The target is a DUF2493 domain-containing protein, with the sequence: MRVLITGGRDYSDYLALKTAMDMLPNKPSVVIHGNARGADALADRWALESGVFVLRMPALWDTQGKSAGMRRNAAMISLAFPEYCVAFPGGRGTAGMVELCRKAGIPVWVPY

The starting nanobody, numbered sequentially rather than by an antibody scheme, is: EVQLVESGGGLVQPGGSLTLSCAASGFTSNPYIMAWYRQAPGKKRELVAGINSDLFATYMDSVKGRFTISRDNAKNSVYLQMNSLRAEDTAVYYCAAFQFTRRAVLEYWGQGTLVTVSS

This is the structural model for those sequences.
Amino acid sequence: MRVLITGGRDYSDYLALKTAMDMLPNKPSVVIHGNARGADALADRWALESGVFVLRMPALWDTQGKSAGMRRNAAMISLAFPEYCVAFPGGRGTAGMVELCRKAGIPVWVPY
Amino acid sequence: EVQLVESGGGLVQPGGSLTLSCAASGFTSNPYIMAWYRQAPGKKRELVAGINSDLFATYMDSVKGRFTISRDNAKNSVYLQMNSLRAEDTAVYYCAAFQFTRRAVLEYWGQGTLVTVSS
């Protein structure tokens, strides 16, 4: 199961994230995230500690400017083909990622 | 109609114990995950413990060793044994159930049961 993680750059609750990820009905074959701090960093840590592959999609801030985050989020869907999304607390960027997933027919779990 | 009904909340002294129960009805198939959440006044709701249909359980760190989640798949019931209770455990406790489909994660919530830990 290919799982996309989204959440705020200030999200710091590793134990809540670990609890949610450990309970998934299928262990992920890969964790997909935007390589930001916060939820992305915690998901990366969980994946490495759990023996799960990680696909990191950093935003191209230097060449794409303010739109880089939104373009990276769309690229995660079109290039990594996530099957599920797990969303943790975050702001407008997280809400946007969730909306992109829902529009693409990707189930979203909000474990909080 | 799906219903989750919590019971077992109440007032208890620090160091005491309570058992919360959640009876689930109306599911056409057993939810894969059942969980307990809690929300203290002025705080965000937080996941306390979860258990899947294979009986794999997980816990938030602050309750590990004190709380035990268990599940009876035949009765579609989930329980939370809470020992060594502390004032910071005071909250409304919610039962939740999650069904994972190819198209959605369906979530269901109970109304909550109040646990007050006070001397």
């Amino acid at each position: 199961m290919r799982v996309l993680i989204t959440g705020g750059r200030d999200y710091s609750d590793y134990l809540a994230l670990k609890t949610a990820m450990d309970m998934l009905p299928n262990k992920p074959s890969v964790v997909i995230h935007g390589n930001a701090r916060g939820a992305d960093a915690l998901a990366d840590r969980w994946a490495l500690e759990s023996g799960v592959f990680v696909l990191r999609m950093p935003a191209l801030w230097d060449t794409q400017g303010k739109s880089a985050g939104m373009r990276r989020n769309a690229a995660m869907i079109s290039l990594a083909f996530p099957e599920y999304c797990v969303a943790f607390p975050g702001g407008r960027g997280t809400a946007g990622m969730v909306e992109l997933c829902r529009k693409a027919g990707i189930p979203v779990w909000v474990p909080y | 109609e799906v219903q989750l009904v919590e019971s077992g909340g109440g007032l208890v002294q620090p160091g005491g114990s309570l058992t919360l129960s959640c009876a689930a009805s109306g599911f056409t198939s057993n939810p894969y995950i059942m969980a307990w959440y809690r929300q203290a006044p002025g705080k965000k709701r937080e996941l306390v413990a979860g258990i899947n249909s294979d009986l794999f359980a997980t816990y938030m760190d602050s309750v590990k060793g004190r709380f035990t989640i268990s599940r009876d798949n035949a009765k579609n019931s989930v329980y939370l044994q809470m020992n060594s209770l502390r004032a910071e455990d005071t909250a409304v406790y919610y039962c939740a159930a999650f069904q994972f489909t190819r198209r959605a994660v369906l979530e269901y919530w109970g109304q909550g049961t109040l646990v007050t830990v006070s001397s």

All structures and effects on binding described here come from computational prediction, not from laboratory measurement.

The first variant carries F100M in the binder's CDR3, where the phenylalanine rests against P25, Y84 and W109 of the target. The mutation is predicted to weaken binding, and the starting design is kept. The variant cannot be placed reliably on the target. Methionine is hydrophobic too, but its flexible chain probably substitutes poorly for a flat ring among proline and aromatic side chains.

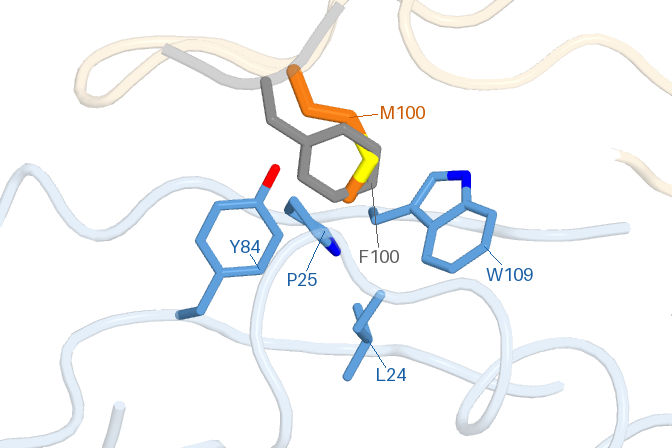
F100M is shown with the old side chain in gray, the new one in orange, and target residues L24, P25, Y84 and W109 in blue. In every panel, a dashed line is a polar contact in that particular model; the text follows the consensus of the predictions, so the two can differ.

Y59R replaces a CDR2 tyrosine that only grazes the target's T19. Predicted binding is essentially unchanged, so the mutation is not retained. The arginine makes no lasting contact with the target, which suggests that neither side chain contributes much from this peripheral position.

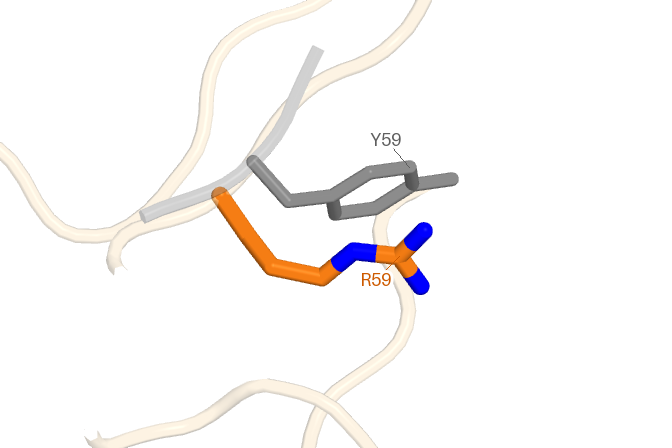
Y59R is shown with no target residue near enough to draw.

G50E introduces an acidic side chain at a CDR2 glycine lying just within reach of the target's M23. The modelled interface deteriorates relative to the starting design, and the glycine stays. No dependable binding arrangement emerges. A plausible cause is the cost of burying a charge beside the nonpolar methionine.

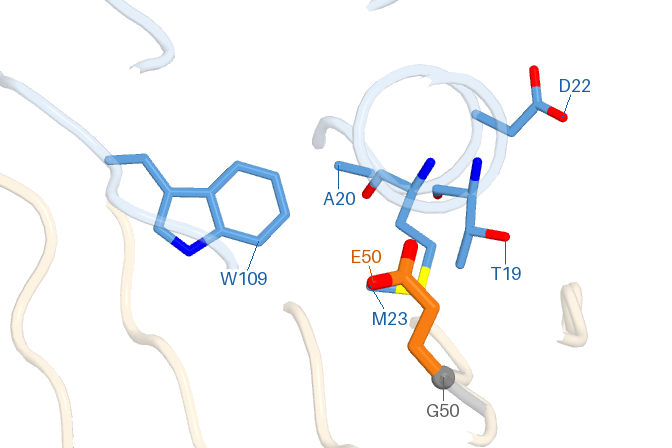
G50E is overlaid on the earlier design's pose, with target residues T19, A20, D22, M23 and W109.

Also in CDR2, L55G removes a leucine side chain that has no consistent contact with the target. The modelled interface is about as good as before, and the mutation is set aside. Glycine makes no steady contact either, so the leucine seems to add little to recognition.

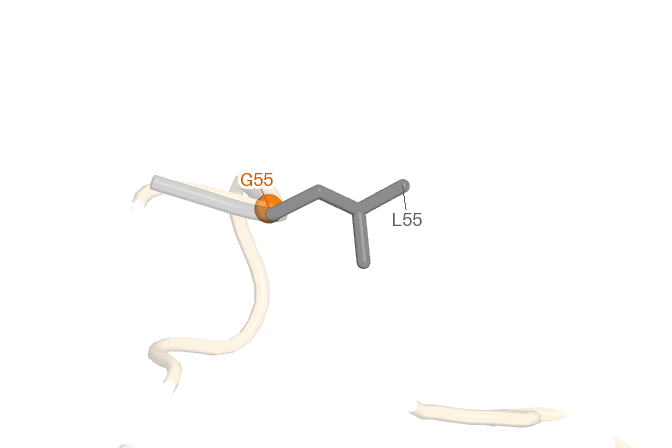
L55G appears alone, as no target residue lies close by.

F100I puts a branched aliphatic residue in place of the CDR3 ring that contacts target residues P25, Y84 and W109. This is predicted to diminish binding, and phenylalanine is retained. The variant's position on the target is uncertain. Isoleucine is shorter and branches close to the backbone, so it probably cannot cover the same surface.

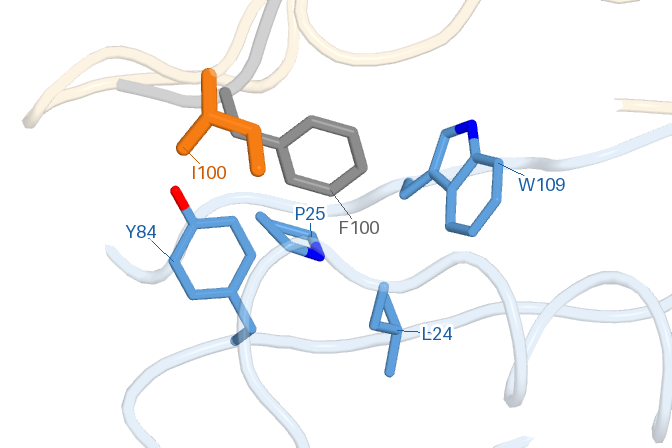
F100I is superimposed on the earlier design's pose, beside target residues L24, P25, Y84 and W109.

A104I enlarges a CDR3 alanine that lightly brushes the target's P107. Compared with the starting design, the modelled interface deteriorates, and the mutation is dropped. The prediction does not settle on a bound arrangement. The extra bulk may disturb the loop next to the binder's V105, which lies directly against the target.

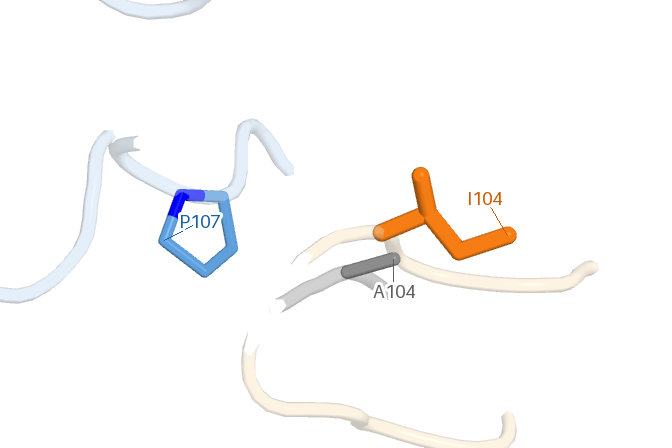
A104I is drawn next to the target's P107.

With F100V, a small branched side chain replaces the CDR3 phenylalanine lying against the target's P25, Y84 and W109. Valine is predicted to weaken binding, so the starting design remains the best design so far. Again the complex is too uncertain for contacts to be assigned. Since methionine, isoleucine and valine all fall short, the site appears to need the size or flatness of the ring as well as its hydrophobicity.

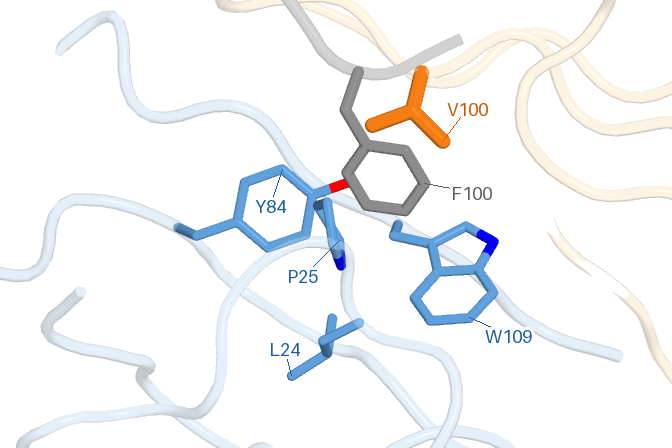
F100V is shown among target residues L24, P25, Y84 and W109.

N52R lengthens a CDR2 residue that, as asparagine, has no stable contact with the target. The mutation is predicted to strengthen binding, and this variant becomes the best design so far. R52 lies against the target's M23, while the binder's Y32 gains a contact with the target's L24. Arginine carries its charge at the end of a long hydrocarbon stem, and that reach probably lets it cover a methionine that asparagine could not.

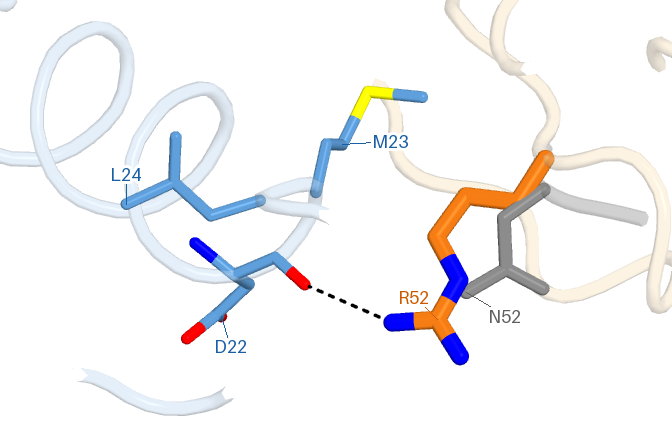
N52R is shown with target residues D22, M23 and L24.

On the design carrying R52, E107S exchanges a CDR3 glutamate without a regular target contact for a small, neutral residue. The modelled interface improves greatly, and S107 is carried forward with R52. The serine only skims the target's V110, too little to explain so large a gain. The benefit may come instead from removing the glutamate, whose charge or bulk could be costly near a nonpolar part of the target.

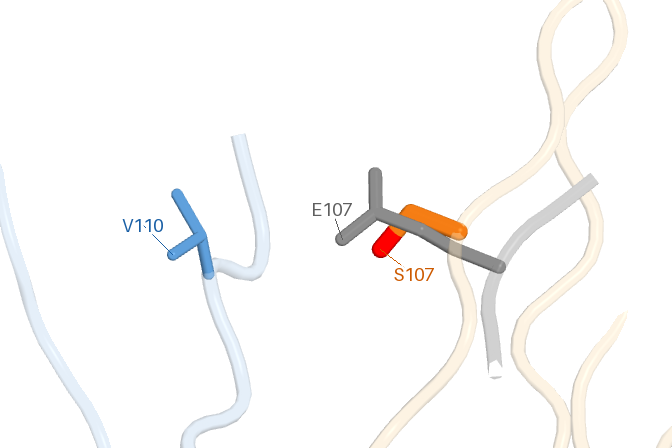
E107S is drawn beside the target's V110.

I51T places a smaller, more polar residue at a CDR2 position in marginal contact with the target's M23. Predicted binding stays level with the best design so far, which keeps its isoleucine. Threonine touches M23 just as lightly, suggesting that the interface depends little on this side chain.

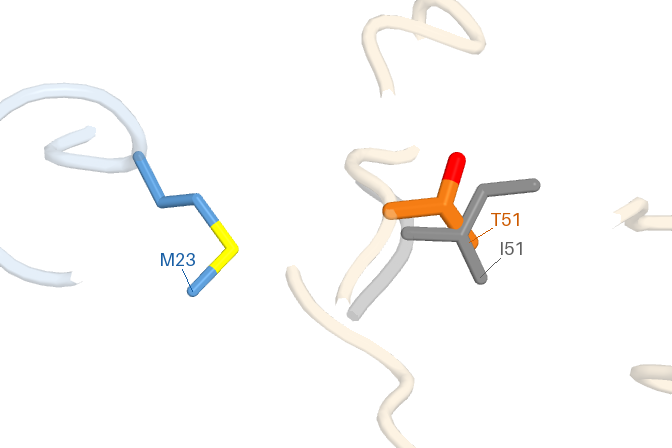
I51T is shown near the target's M23.

F98M alters the CDR3 phenylalanine that leans on the target's W109. It is predicted to diminish binding sharply and is not kept. Methionine makes only glancing contact with that tryptophan, and the binder's framework residue Y37 loses its packing against the target's P111 and Y112, although the binder's F56 gains a contact with the target's M23. The ring at position 98 may therefore both engage the tryptophan and help seat the neighbouring framework.

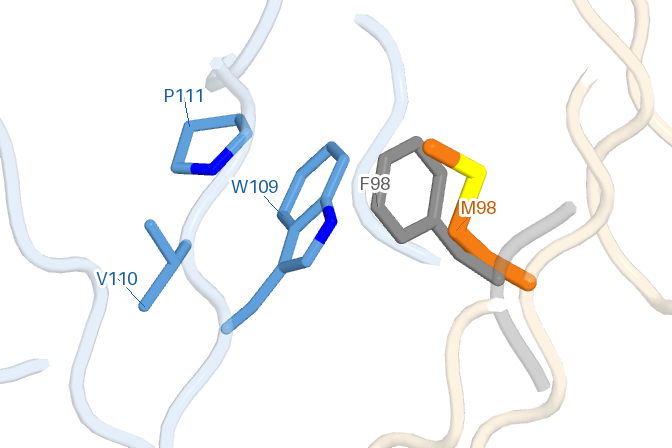
F98M is shown with target residues W109, V110 and P111.

F98Q exchanges the same ring, the partner of the target's W109, for a polar amide. The modelled interface deteriorates severely, and F98 stays. Glutamine still lies against the tryptophan, and the binder's F56 again reaches the target's M23. Keeping a contact is apparently not enough, presumably because an amide offers less nonpolar surface than a phenyl ring and is costly to remove from water.

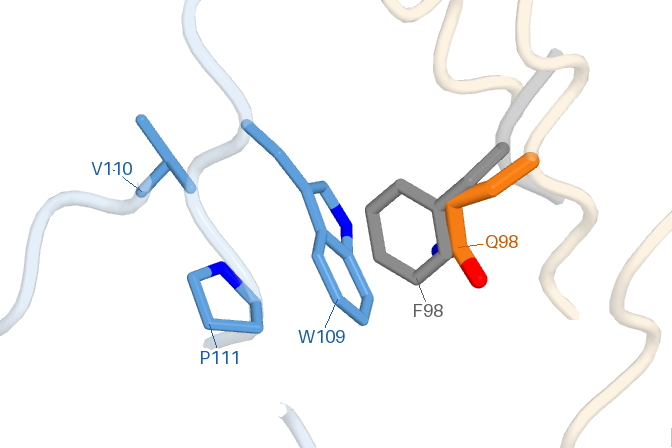
F98Q is drawn alongside target residues W109, V110 and P111.

In A104M, a long, unbranched side chain replaces the CDR3 alanine at the edge of the target's P107. The mutation is predicted to weaken binding, leaving the best design so far unchanged. Methionine engages the proline no more than alanine does, so the loop probably has to accommodate extra volume with no packing in return.

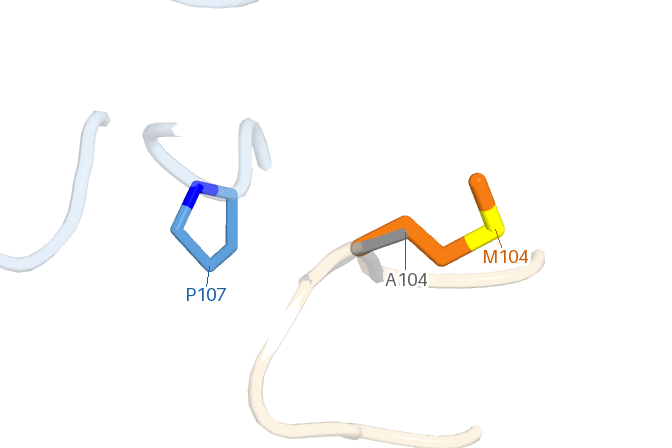
A104M is shown beside the target's P107.

G50L adds a hydrophobic side chain to the CDR2 glycine that just meets the target's M23. There is no appreciable change in predicted binding, and the mutation is not adopted. The contacts nevertheless shift, with leucine settling against the target's T19 and M23. The binder's Y32 hydrogen-bonds to the backbone of M23, its F56 packs against that same residue, and its M60 reaches the target's L15, while its T58 loses contact with T19. Added contacts thus need not improve a design. As leucine is tolerated, the earlier difficulty with glutamate more likely reflects charge than size, although the two were tried in different backgrounds.

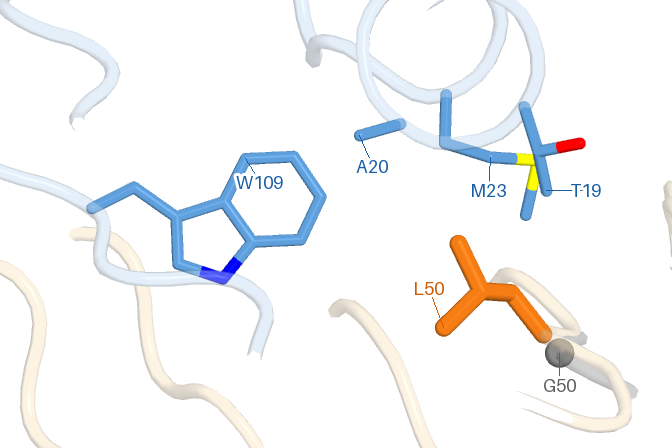
G50L is shown among target residues T19, A20, M23 and W109.

V105Y introduces a large aromatic residue where the CDR3 valine nestles against the target's Y84, V108 and W109. This is predicted to weaken binding substantially, and valine is retained. No trustworthy placement of the variant is obtained. The valine probably fills a confined space that cannot take a tyrosine without displacing the loop.

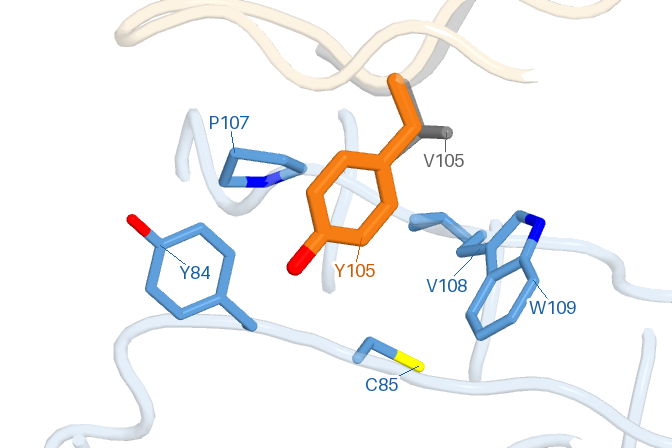
V105Y is drawn with target residues Y84, C85, P107, V108 and W109.

A104I is now made in the design carrying R52 and S107, where the alanine still only grazes the target's P107. The modelled interface deteriorates markedly, so alanine stays. This time the isoleucine can be located, and its contact with P107 remains minimal. The contacts do not explain the size of the loss, but the results for isoleucine and methionine together suggest that the loop needs a small residue here.

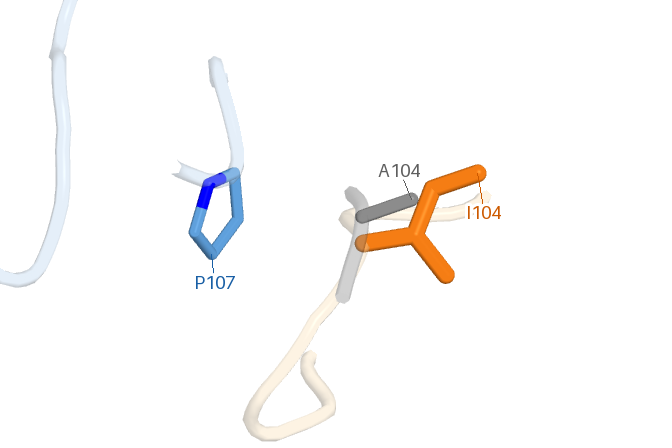
A104I is shown in this background with the target's P107.

F98L substitutes an aliphatic side chain for the CDR3 ring resting on the target's W109. Leucine is predicted to diminish binding greatly and is not carried forward. The bound arrangement is too uncertain to describe. Although bulky and nonpolar, leucine lacks the flat aromatic surface that probably suits the tryptophan.

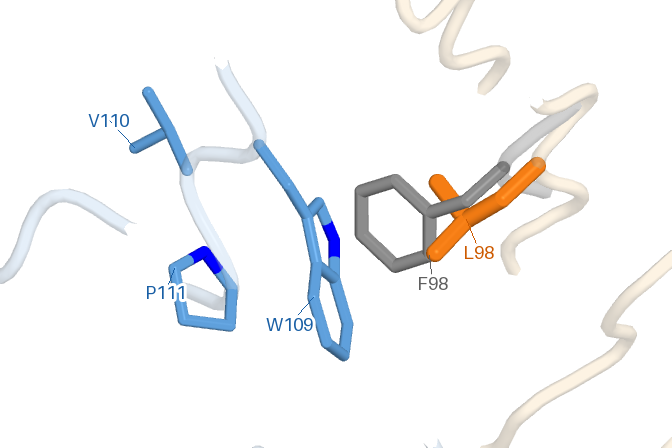
F98L appears with target residues W109, V110 and P111.

F98V shortens this side chain further, again removing the ring that meets the target's W109. The modelled interface deteriorates, though less than with the other replacements, and phenylalanine is kept. Valine maintains contact with the tryptophan, and the binder's F56 picks up the target's M23. Glutamine shows the same pattern, so the contacts do not reveal why valine costs less. All the replacements tried are consistent with a preference for an aromatic ring.

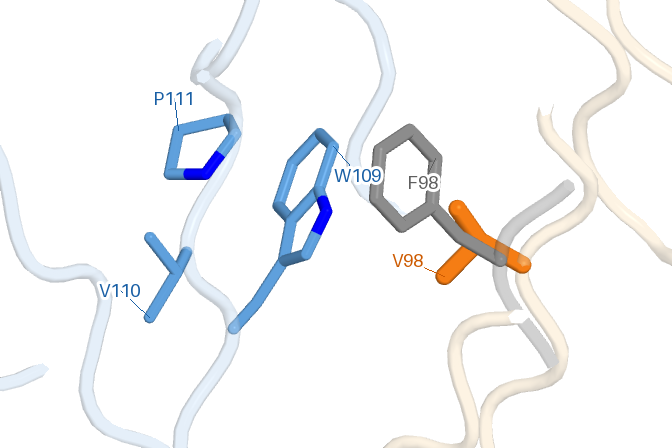
F98V is shown next to target residues W109, V110 and P111.

S29I puts a branched hydrophobic residue in CDR1, at a serine with no persistent target contact. The mutation is predicted to boost binding and joins R52 and S107 in the best design so far. Isoleucine has no steady contact of its own, but packing changes elsewhere. The binder's I33 gains the target's P25 and leaves the target's W109, the binder's Y32 loses P25, and framework residue L47 extends onto the target's A20 and M23. The effect is probably indirect, perhaps a change in the shape of CDR1 that reseats the nanobody against the target's helix.

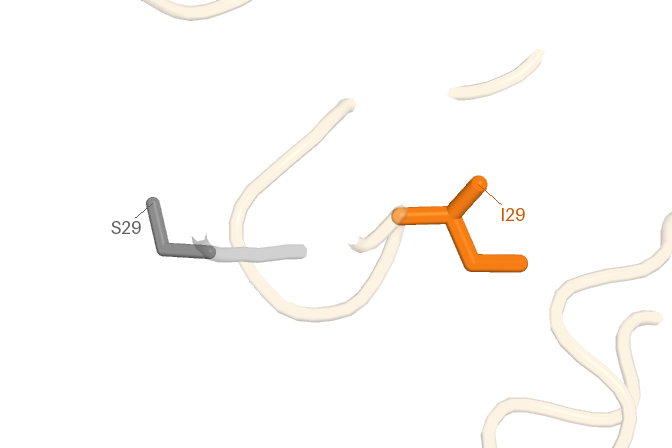
S29I is shown with the old binder laid onto the new pose and no target residue close enough to draw.

The best design overall combines S29I, N52R and E107S. Its interface is modelled with confidence, and it is predicted to bind far better than the starting nanobody. Its sequence is: EVQLVESGGGLVQPGGSLTLSCAASGFTINPYIMAWYRQAPGKKRELVAGIRSDLFATYMDSVKGRFTISRDNAKNSVYLQMNSLRAEDTAVYYCAAFQFTRRAVLSYWGQGTLVTVSS

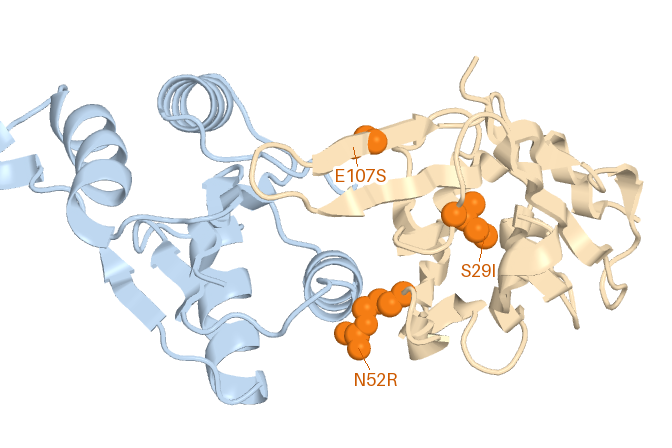
The whole final complex is shown with the target in pale blue, the binder in pale orange, and the side chains introduced by S29I, N52R and E107S as orange spheres.

For this target, the predictions favor a largely nonpolar binding surface anchored by CDR3. They call for phenylalanine at binder position 98, against the target's W109, and at position 100, against the target's M1, L24, P25, Y84 and W109. A compact valine at binder position 105 suits the target's Y84, V108 and W109, and the backbone of the binder's T101 hydrogen-bonds to that same tyrosine. Around the target's helix, the binder's I33, A35, L47 and T58 gather on M23, and a long side chain is favored at position 52, where arginine covers M23 and, in the final model, hydrogen-bonds to the backbone of the target's L24. Framework residues Y37 and R45 hold the backbone of the target's P111 and Y112, respectively, and the binder's own W109 lies against Y112, although none of these framework positions was varied.

At the margins of the interface, the predictions favor alanine at binder position 104, a small neutral serine over glutamate at 107, and isoleucine over serine at 29, while the mutations tried at 51, 55 and 59 make little difference. They disfavor non-aromatic replacements at 98 and 100, added bulk at 104 and 105, and an acidic side chain at 50, where glycine and leucine serve about equally well.